# Working a greasy helical groove edged with charge: a binder for a Brassica BSK kinase

The target is the serine/threonine-protein kinase BSK from Brassica, or possibly one domain of it. The site is mostly helical, and it poses a mixed problem. Leucines, valines, a methionine and several aromatic residues offer a greasy surface, but Asp52, Glu102, Arg43 and Asp7 put charge around it. A binder has to bury oily side chains without stranding those charges.

Target sequence: MDWEWCDCGFALMGSMFYFANAAECYSQFIEGGTMVSPTVYARRSLCHLMNDKPQEALNDAMQAQVISPAWHIASYLQAVALSALGQENEAHAALKDGSMLESKRNAL

The binder is a 75-residue minibinder that meets the target mainly through helix 1 and helix 4. In the starting model, Phe3, Leu4, Leu7 and Phe11 on helix 1 covered the greasy patch, while Lys8 paired with target Asp52. On helix 4, Lys54 reached target Tyr76, Ser99 and Glu102, and Asp65 paired with target Arg43.

Starting binder: MNFLELLKELFKEVFKIIAEGLDAEELEKELSSVLKEEENSESFKSASKEIQSKVVAIWYELKEDIVKEARAREN

Folding the sequences together gives this model.
């Protein structure tokens, strides 16, 4: 049943109105896996944002960046979450960090 | 701020498309259409160009992730 867990998460995202259920599906996948892609944390961060849980979204975006430090999308998700928390200066800093990472990626 | 609102608008439409059960090729086509439609919206146009570009960057990453998963399911 290993990858059909991910199916559950995608199917719930597609069904739409219960992002909390999608977030829980990703949580069970994360707890069950030995190597977790940063894109799984990014997906859960987005689900939390859609479910108006910006602190949880920030935590997952930070974890995605821990796993993939050069990934500009993790920084952008942090910026969105920080702004939703009312931390606009920190959001701006995260946006600038993500822009720098994106520029470095494009230069390669 | 506009960043969260634009992201929510875009991804509400993305999730409707995922629910249709399209194959990967049709899914990618419909997802690309959502961005084109969103880029023409007044709320998107009112955001700064910096915010617009970052919303688009997040969207492309999610689209590639969704389409990749759909292709994996077809095999």
């Amino acid at each position: 049943m290993d990858w059909e867990w991910c199916d559950c998460g995608f199917a719930l995202m597609g069904s739409m109105f219960y992002f909390a259920n999608a977030a829980e599906c990703y949580s069970q996948f994360i707890e069950g896996g030995t190597m977790v892609s940063p894109t799984v944390y990014a997906r859960r961060s987005l689900c939390h944002l859609m479910n108006d849980k910006p602190q949880e979204a920030l935590n997952d975006a930070m974890q995605a960046q821990v796993i993939s430090p050069a990934w500009h999308i993790a920084s952008y998700l942090q910026a969105v979450a920080l702004s939703a928390l009312g931390q606009e200066n920190e959001a701006h800093a995260a946006l600038k960090d993500g822009s720098m990472l994106e520029s470095k990626r494009n230069a390669l | 701020m506009n960043f969260l609102e634009l992201l929510k608008e875009l991804f509400k439409e993305v999730f409707k498309i995922i629910a249709e059960g399209l194959d990967a090729e049709e899914l990618e086509k419909e997802l690309s259409s959502v961005l084109k439609e969103e880029e023409n919206s007044e709320s998107f146009k009112s955001a700064s160009k910096e915010i617009q570009s970052k919303v688009v960057a997040i969207w492309y990453e999610l689209k590639e992730d969704i389409v990749k998963e759909a292709r994996a399911r077809e095999n």

Structures and outcomes here are all computed, not measured: each change was judged by how a structure prediction model rated the variant's interface. The reference is the best design so far, at first the starting binder.

## Step 1: F3P + K8M

Both changes fell on helix 1. F3P + K8M, binder against the target: a large predicted regression from the reference, which stayed as it was. Phe3 had packed on target Val80 and Leu95, and Lys8 had packed on Met50 while pairing with Asp52. The variant gave no pose reliable enough to read new contacts from. Proline tends to disrupt helices and methionine cannot pair with an aspartate, so either change may have hurt; the pair does not separate them.

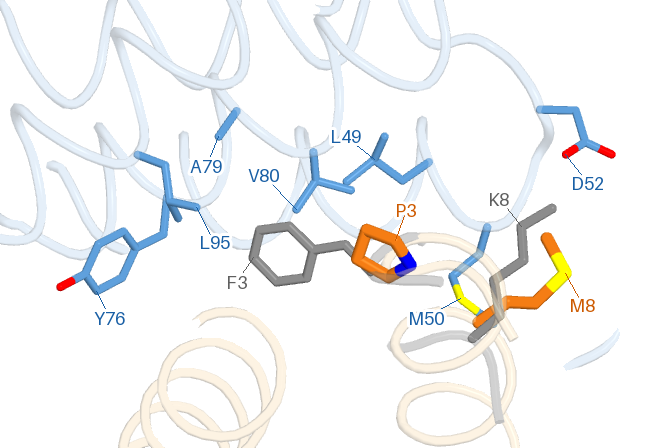
F3P + K8M laid onto the earlier design's pose, old side chains gray and new ones orange, with target Leu49, Met50, Asp52, Tyr76, Ala79, Val80 and Leu95 in blue. In every panel, a dashed line is a polar contact in that particular model; some don't hold up in repeat predictions, and the text doesn't count them.

## Step 2: K54E + E69A

These two changes sat on helix 4. Taken together, the K54E + E69A variant may well bind the target far less tightly than the reference, by prediction, and it was set aside. Lys54 had hydrogen-bonded to target Tyr76 and Ser99 and formed a salt bridge with Glu102. Glu69 had packed on Phe10, with the like charge of Asp7 close by. No trustworthy pose emerged for the variant. A likely problem is that Glu54 would bring negative charge towards Glu102, though the share owed to E69A is unknown.

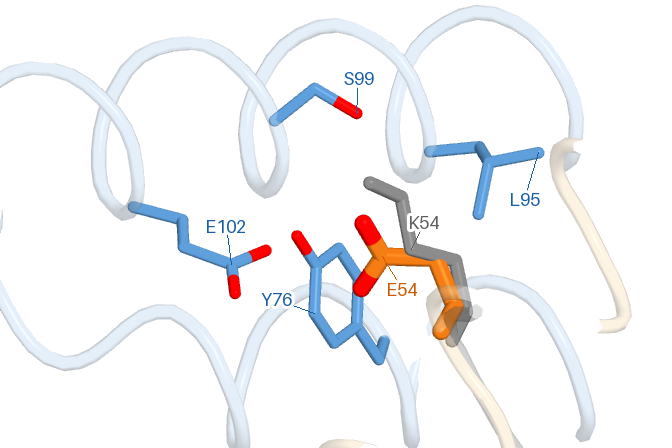
K54E laid onto the earlier design's pose, with target Tyr76, Leu95, Ser99 and Glu102.

## Step 3: M1L + R73W

This step changed the binder's first residue, in a loop, and Arg73 near the end of helix 4. For the M1L + R73W variant, we'd expect binding to be weaker than the reference's, so the reference was kept. Met1 had packed on target Ser83; Leu1 packed on His92 instead. Arg73 had packed on Trp3 and paired with Asp7, whereas Trp73 made only marginal contact with Phe29. The pose shifted, and Lys8 no longer packed on Met50. Losing the charge pair with Asp7 may have contributed, but the two changes cannot be told apart.

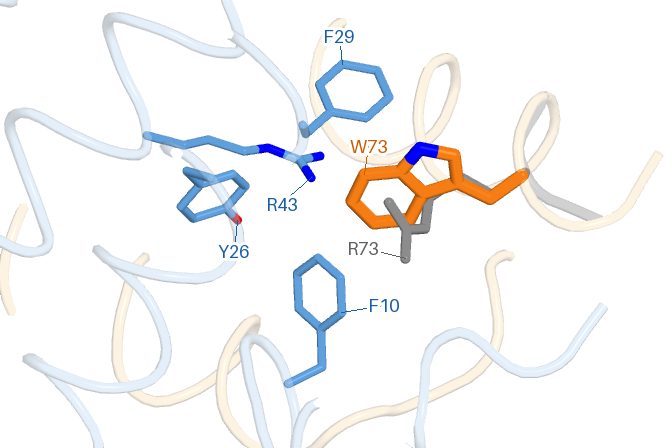
R73W, with the old binder laid onto the new pose and target Phe10, Tyr26, Phe29 and Arg43 drawn.

## Step 4: K16W

Lys16 lies on helix 1 and had no steady contact with the target. Once K16W was made, the predicted interaction with the target was severely undermined, and the change was not carried forward. The model settled on no dependable pose, so there are no new contacts to describe. One possible reason is size: tryptophan is a bulky, largely greasy side chain, and nothing in the reference showed a pocket waiting for it.

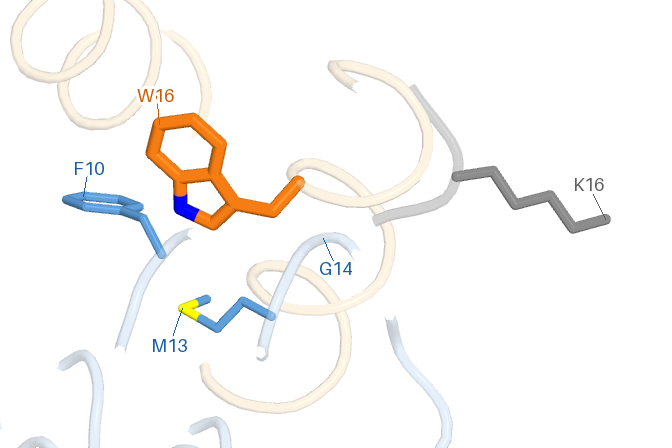
K16W laid onto the earlier design's pose, with target Phe10, Met13 and Gly14.

## Step 5: F15N + K54W

One change was on helix 1 and the other on helix 4. Relative to the reference, F15N + K54W made the predicted interaction with the target much weaker, and the reference stood. Phe15 had packed on target Met13 and Phe19; Lys54 had held its polar contacts with Tyr76, Ser99 and Glu102. The variant's pose was too uncertain to interpret. Asparagine gives up the aromatic ring and tryptophan gives up the positive charge, so both losses are plausible causes, and neither was isolated.

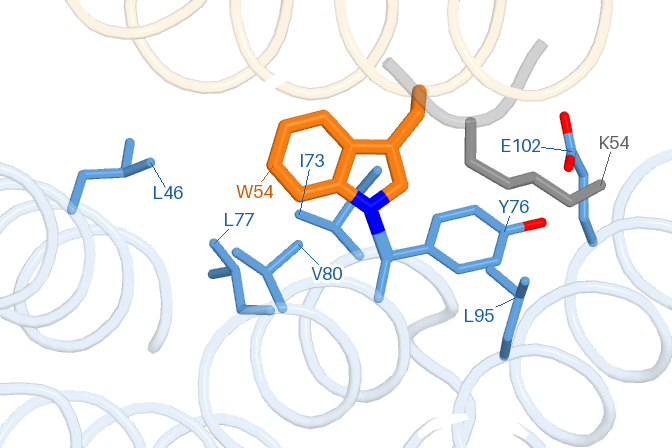
K54W, with target Leu46, Ile73, Tyr76, Leu77, Val80, Leu95 and Glu102.

## Step 6: E61A

Glu61, on helix 4, faced target Trp71 and Ile73. E61A, binder against the target: a predicted improvement on the reference, and Ala61 was carried forward. Alanine still packed on Ile73 but let go of Trp71, while Phe3 gained contact with Ala79. A reasonable inference is that a small, uncharged side chain suits these greasy neighbors better than a glutamate, whose charge had no partner there.

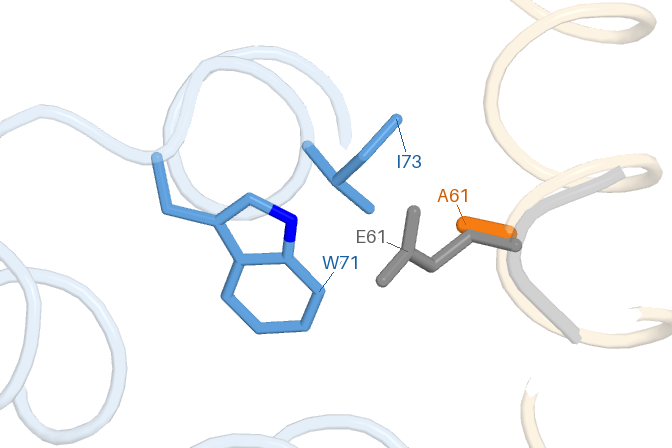
E61A, with target Trp71 and Ile73.

## Step 7: L4Y

Leu4, on helix 1, sat in the greasy part of the site. Taken alone, the L4Y variant may well bind the target far less tightly than the reference, according to the model, and Leu4 was retained. Leucine had packed on target Leu49, Val80 and Ala84, and tyrosine packed on the same three. The contacts therefore do not explain the size of the drop. Tyrosine's greater bulk and its hydroxyl group may fit this greasy spot poorly, but that is only a guess.

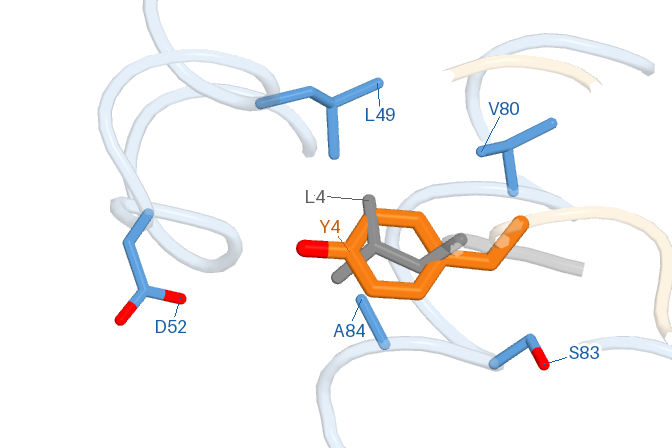
L4Y, with target Leu49, Asp52, Val80, Ser83 and Ala84.

## Step 8: K8I + R73V

Here a positive side chain was replaced by a greasy one on each of helices 1 and 4. For the K8I + R73V variant, we'd expect binding to be much weaker than the reference's, and neither change was kept. Lys8 had packed on target Met50 and paired with Asp52; Ile8 packed on Val80. Arg73 had paired with Asp7, while Val73 found no steady contact. The binder also took up a different pose. The loss of two charge pairs is a likely contributor, though the shares of the two changes remain unknown.

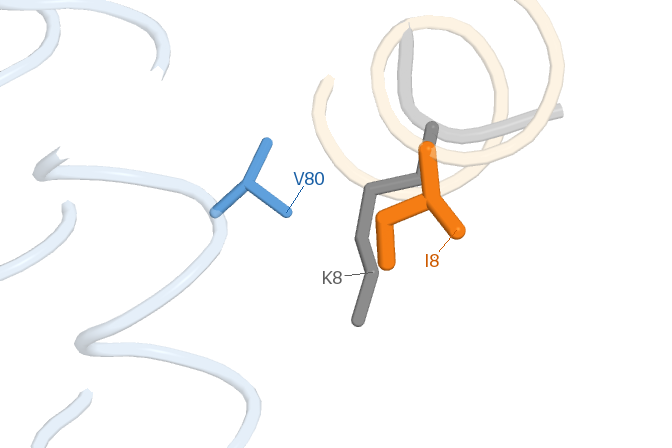
K8I, with the old binder laid onto the new pose and target Val80 drawn.

## Step 9: F15Y

This change on helix 1 added one hydroxyl group to an aromatic ring. Once F15Y was made, the predicted interaction with the target was strengthened, and Tyr15 joined the reference. Phe15 had packed on target Met13, Phe19, Leu46 and Met50. After a shift in pose, Tyr15 packed on Gly14, Ser15 and Tyr18, and its side chain hydrogen-bonded to the backbone of Ser15. The likely benefit is a side chain that stays aromatic while also meeting a polar group.

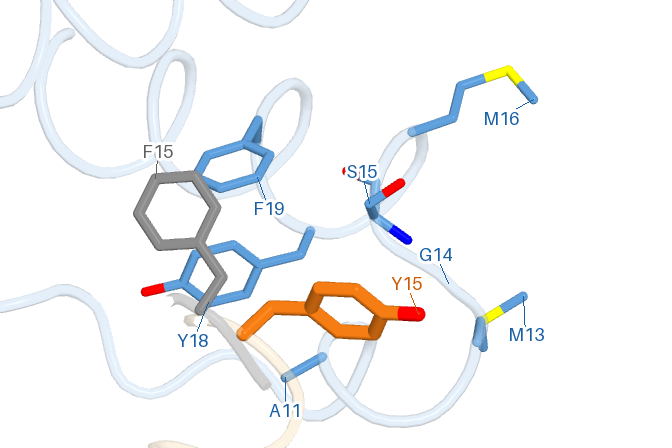
F15Y, with target Ala11, Met13, Gly14, Ser15, Met16, Tyr18 and Phe19.

## Step 10: K8Y + A57S

Lys8 on helix 1 and Ala57 on helix 4 were changed together. Relative to the reference, K8Y + A57S made the predicted interaction with the target much weaker, so both original residues stayed. Tyr8 packed on target Val80, giving up Lys8's contact with Met50 and its salt bridge with Asp52. Ala57 had packed on Tyr76; Ser57 hydrogen-bonded to Glu102 instead. The pose shifted, and Phe3 lost Ala79 and Val80. Leaving Asp52 unpaired is a plausible cost, but the pair does not assign blame.

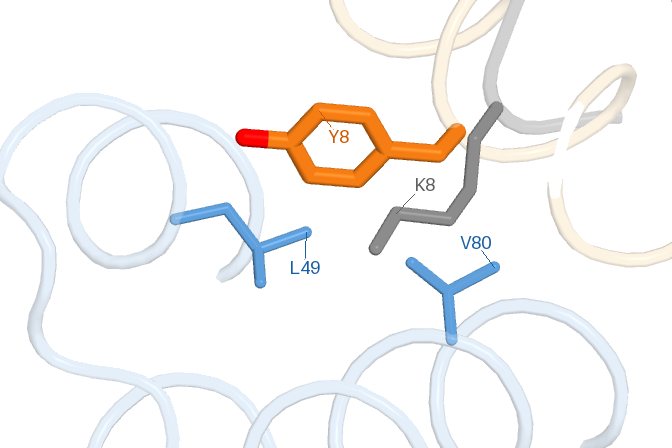
K8Y, with the old binder laid onto the new pose and target Leu49 and Val80 drawn.

## Step 11: M1Q

Met1, in the loop ahead of helix 1, had no steady target contact in the reference. M1Q, binder against the target: a predicted regression from the reference, and Met1 was kept. Gln1 had no steady contact either. The pose nevertheless shifted: Ile58 gained Ile73, while Phe3 lost Ala79 and Lys54 lost its packing on Leu95. Those losses accompany the result, but nothing at position 1 itself explains it.

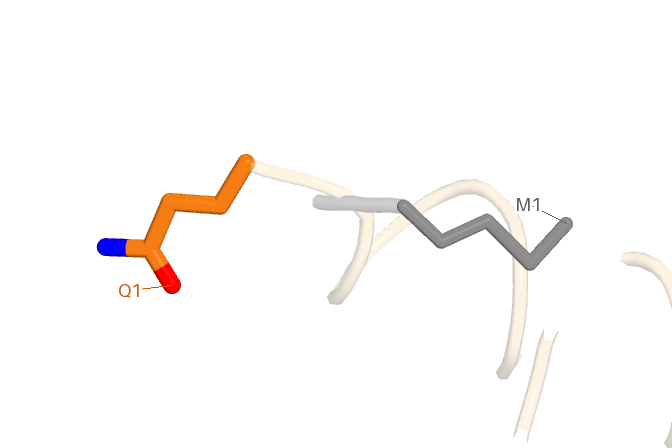
M1Q, with the old binder laid onto the new pose and no target residue close enough to be drawn.

## Step 12: K54L

Lys54 on helix 4 was changed by itself. Taken alone, the K54L variant may well bind the target far less tightly than the reference, as modelled, and the lysine remained. It had bonded to target Tyr76 and Ser99 and formed a salt bridge with Glu102. Leu54 packed on Ile73, Tyr76, Leu77 and Val80 in a different pose. Greasy contact was plentiful, so the likelier loss is the charge that had answered Glu102.

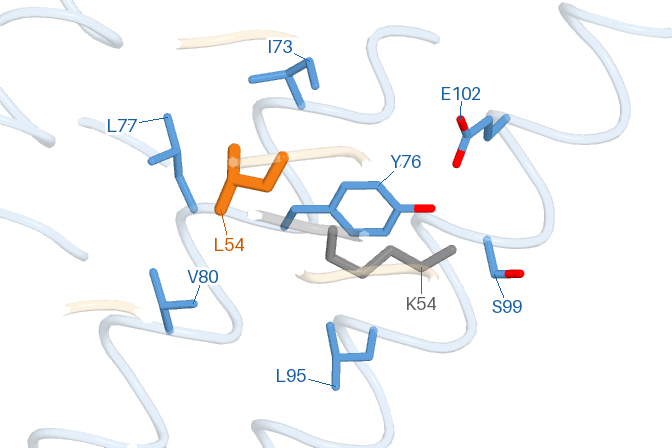
K54L, with target Ile73, Tyr76, Leu77, Val80, Leu95, Ser99 and Glu102.

## Step 13: A57L + L62F

Both changes enlarged greasy side chains on helix 4. For the A57L + L62F variant, we'd expect binding to be about on par with the reference's, and the reference was left unchanged. Ala57 had packed on target Tyr76, while Leu57 made only slight contact with Ile73, Tyr76 and Glu102. Leu62 had packed on Leu46; Phe62 spread across Ala42, Arg43, Leu46 and Leu77. Tyr15's hydrogen bond to Ser15 and Arg73's salt bridge with Asp7 disappeared. Gains and losses may have offset each other.

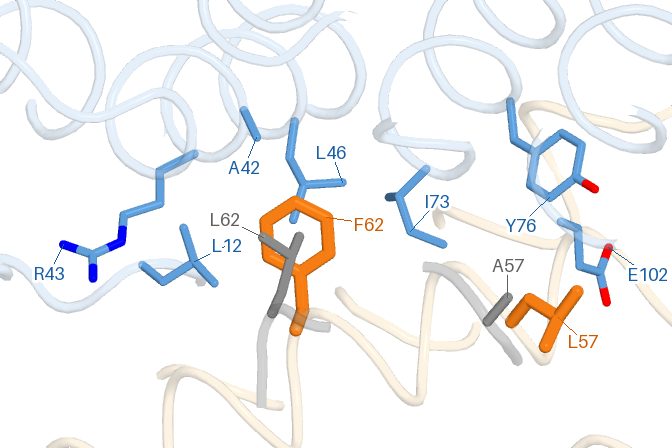
A57L + L62F, with target Leu12, Ala42, Arg43, Leu46, Ile73, Tyr76 and Glu102.

## Step 14: K8N + E69L

This step removed a charge from each of helices 1 and 4. Once K8N + E69L was made, the predicted interaction with the target was badly undermined, and the pair was dropped. Lys8 had held Asp52, and Glu69 had paired with target Arg43 while its side chain hydrogen-bonded to the backbone of Glu4. No pose could be trusted for the variant. Neither replacement can form the salt bridge it displaced, which probably mattered, though in what proportion is unclear.

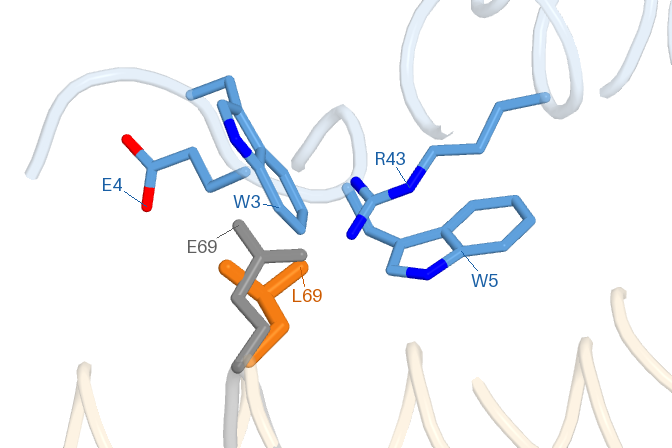
E69L laid onto the earlier design's pose, with target Trp3, Glu4, Trp5 and Arg43.

## Step 15: K8H + A19L

Both changes were on helix 1. Relative to the reference, K8H + A19L made the predicted interaction with the target weaker, and it went no further. His8 still packed on target Met50, and its side chain hydrogen-bonded to the backbone of Leu49, but the salt bridge with Asp52 was gone. Ala19 had only grazed Ala11, and Leu19 only grazed Phe10. The lost charge pair is a reasonable suspect, with A19L's part unresolved.

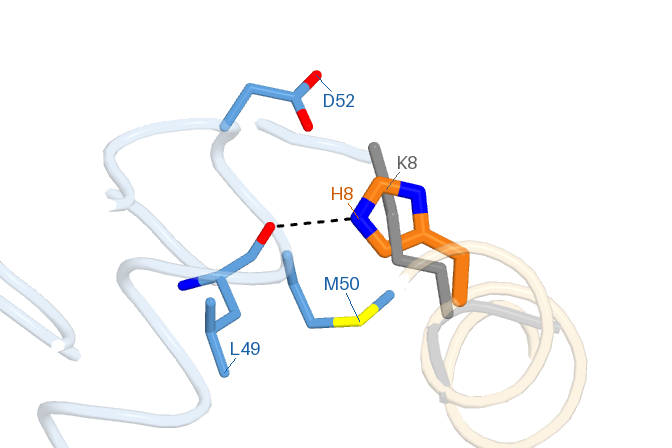
K8H, with target Leu49, Met50 and Asp52.

## Step 16: N2T + I66F

One change was in the opening loop, the other on helix 4. N2T + I66F, binder against the target: a predicted improvement on the reference, and both changes were carried forward. Position 2 had no steady target contact before or after. Ile66 had packed on target Trp5; Phe66 packed on Arg43. Elsewhere, Leu7 gained Leu49, Val14 gained Phe19, and Tyr15 gained Ala22 while leaving Gly14 and Ser15. An aromatic ring beside a positively charged arginine is often favorable, but the pair was not split to test this.

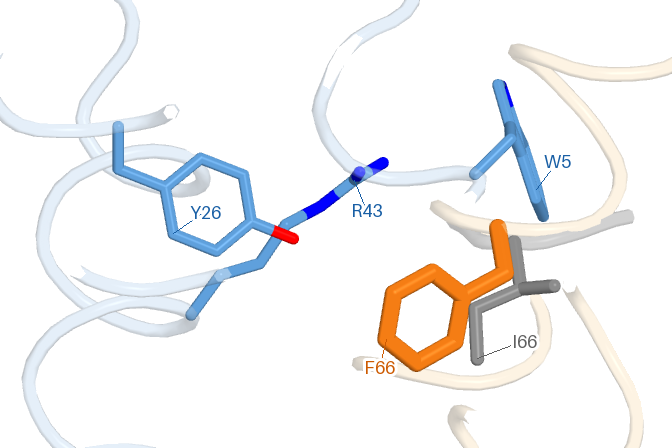
I66F, with target Trp5, Tyr26 and Arg43.

## Step 17: Y15F

This change on helix 1 took the hydroxyl group off Tyr15. Taken alone, the Y15F variant may well bind the target less tightly than the reference, by prediction, and Tyr15 stayed. The tyrosine had packed on target Tyr18, Phe19, Ala22, Tyr26 and Cys47 and hydrogen-bonded to Tyr26. Phe15 packed on Phe10, Phe19, Leu46 and Cys47, with no such bond. It kept good greasy contact, so the missing hydrogen bond is the likelier cost.

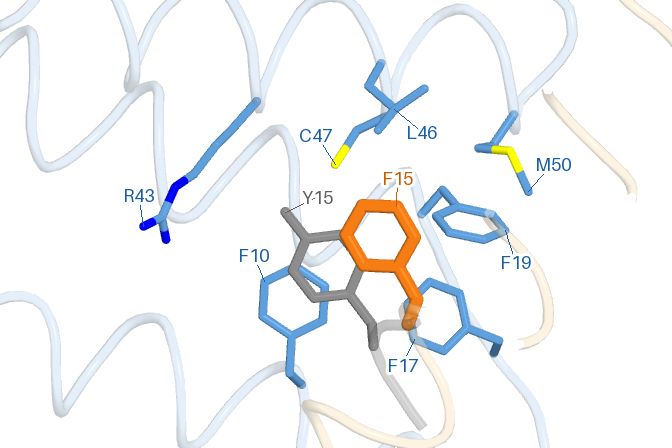
Y15F, with target Phe10, Phe17, Phe19, Arg43, Leu46, Cys47 and Met50.

## Step 18: L4D

Leu4 on helix 1 was exchanged for a charged residue. For the L4D variant, we'd expect binding to be much weaker than the reference's, and the leucine was retained. It had packed on target Leu49 and Val80; Asp4 packed only on Ala84. The pose shifted, and Leu7 lost Leu49 while Tyr15 lost Tyr18. Placing a negative charge among greasy residues, with no positive partner seen, probably carried a heavy cost.

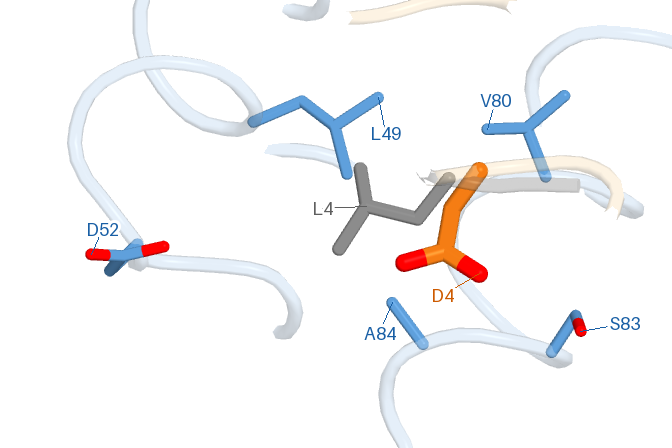
L4D, with target Leu49, Asp52, Val80, Ser83 and Ala84.

## The final design

The best design overall was the one reached with N2T + I66F, which also carries E61A and F15Y. It was predicted to be far better than the starting binder.

Final binder: MTFLELLKELFKEVYKIIAEGLDAEELEKELSSVLKEEENSESFKSASKEIQSKVVAIWYALKEDFVKEARAREN

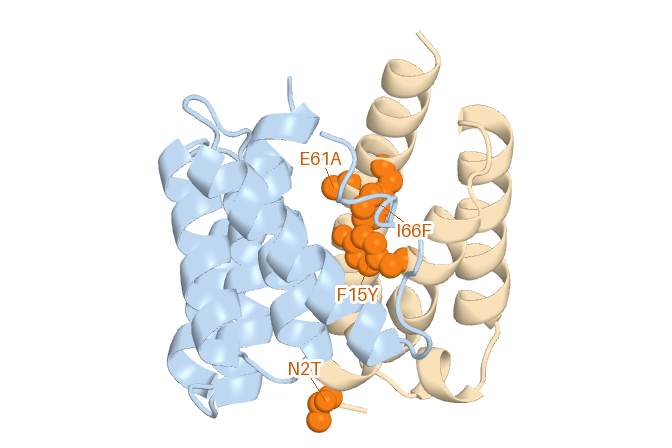
The whole final complex, target pale blue and binder pale orange, with the side chains that differ from the start as orange spheres.

## What this target wants from a binder

The predictions favor a greasy helix 1 with polar groups at chosen points. Position 4 wants leucine against target Leu49 and Val80: tyrosine and aspartate, each tried alone, both fared far worse. Phe3, Leu7 and Phe11 fill out the same greasy surface, although only Phe3 was ever changed, and then alongside another residue. Position 15 wants an aromatic ring with a hydroxyl group, since tyrosine was favored over phenylalanine in both directions.

Charge needs answering. Lys54 should stay positive near Glu102; leucine alone was far worse, and the glutamate and tryptophan variants, each paired with another change, also failed to help. Lys8 looks valuable opposite Asp52, because all five replacements lost ground, but every one came with a second change. Glu69 near Arg43 and Arg73 near the target's first residues deserve the same caution, for the same reason.

On helix 4, a small neutral residue is favored at position 61, beside Ile73. Phenylalanine at 66 is promising against Arg43, though it was tested only with N2T. Enlarging positions 57 and 62 together brought no clear change. What to avoid is charge set into the greasy patch, tryptophan at position 16, and trading a salt bridge for more oily contact.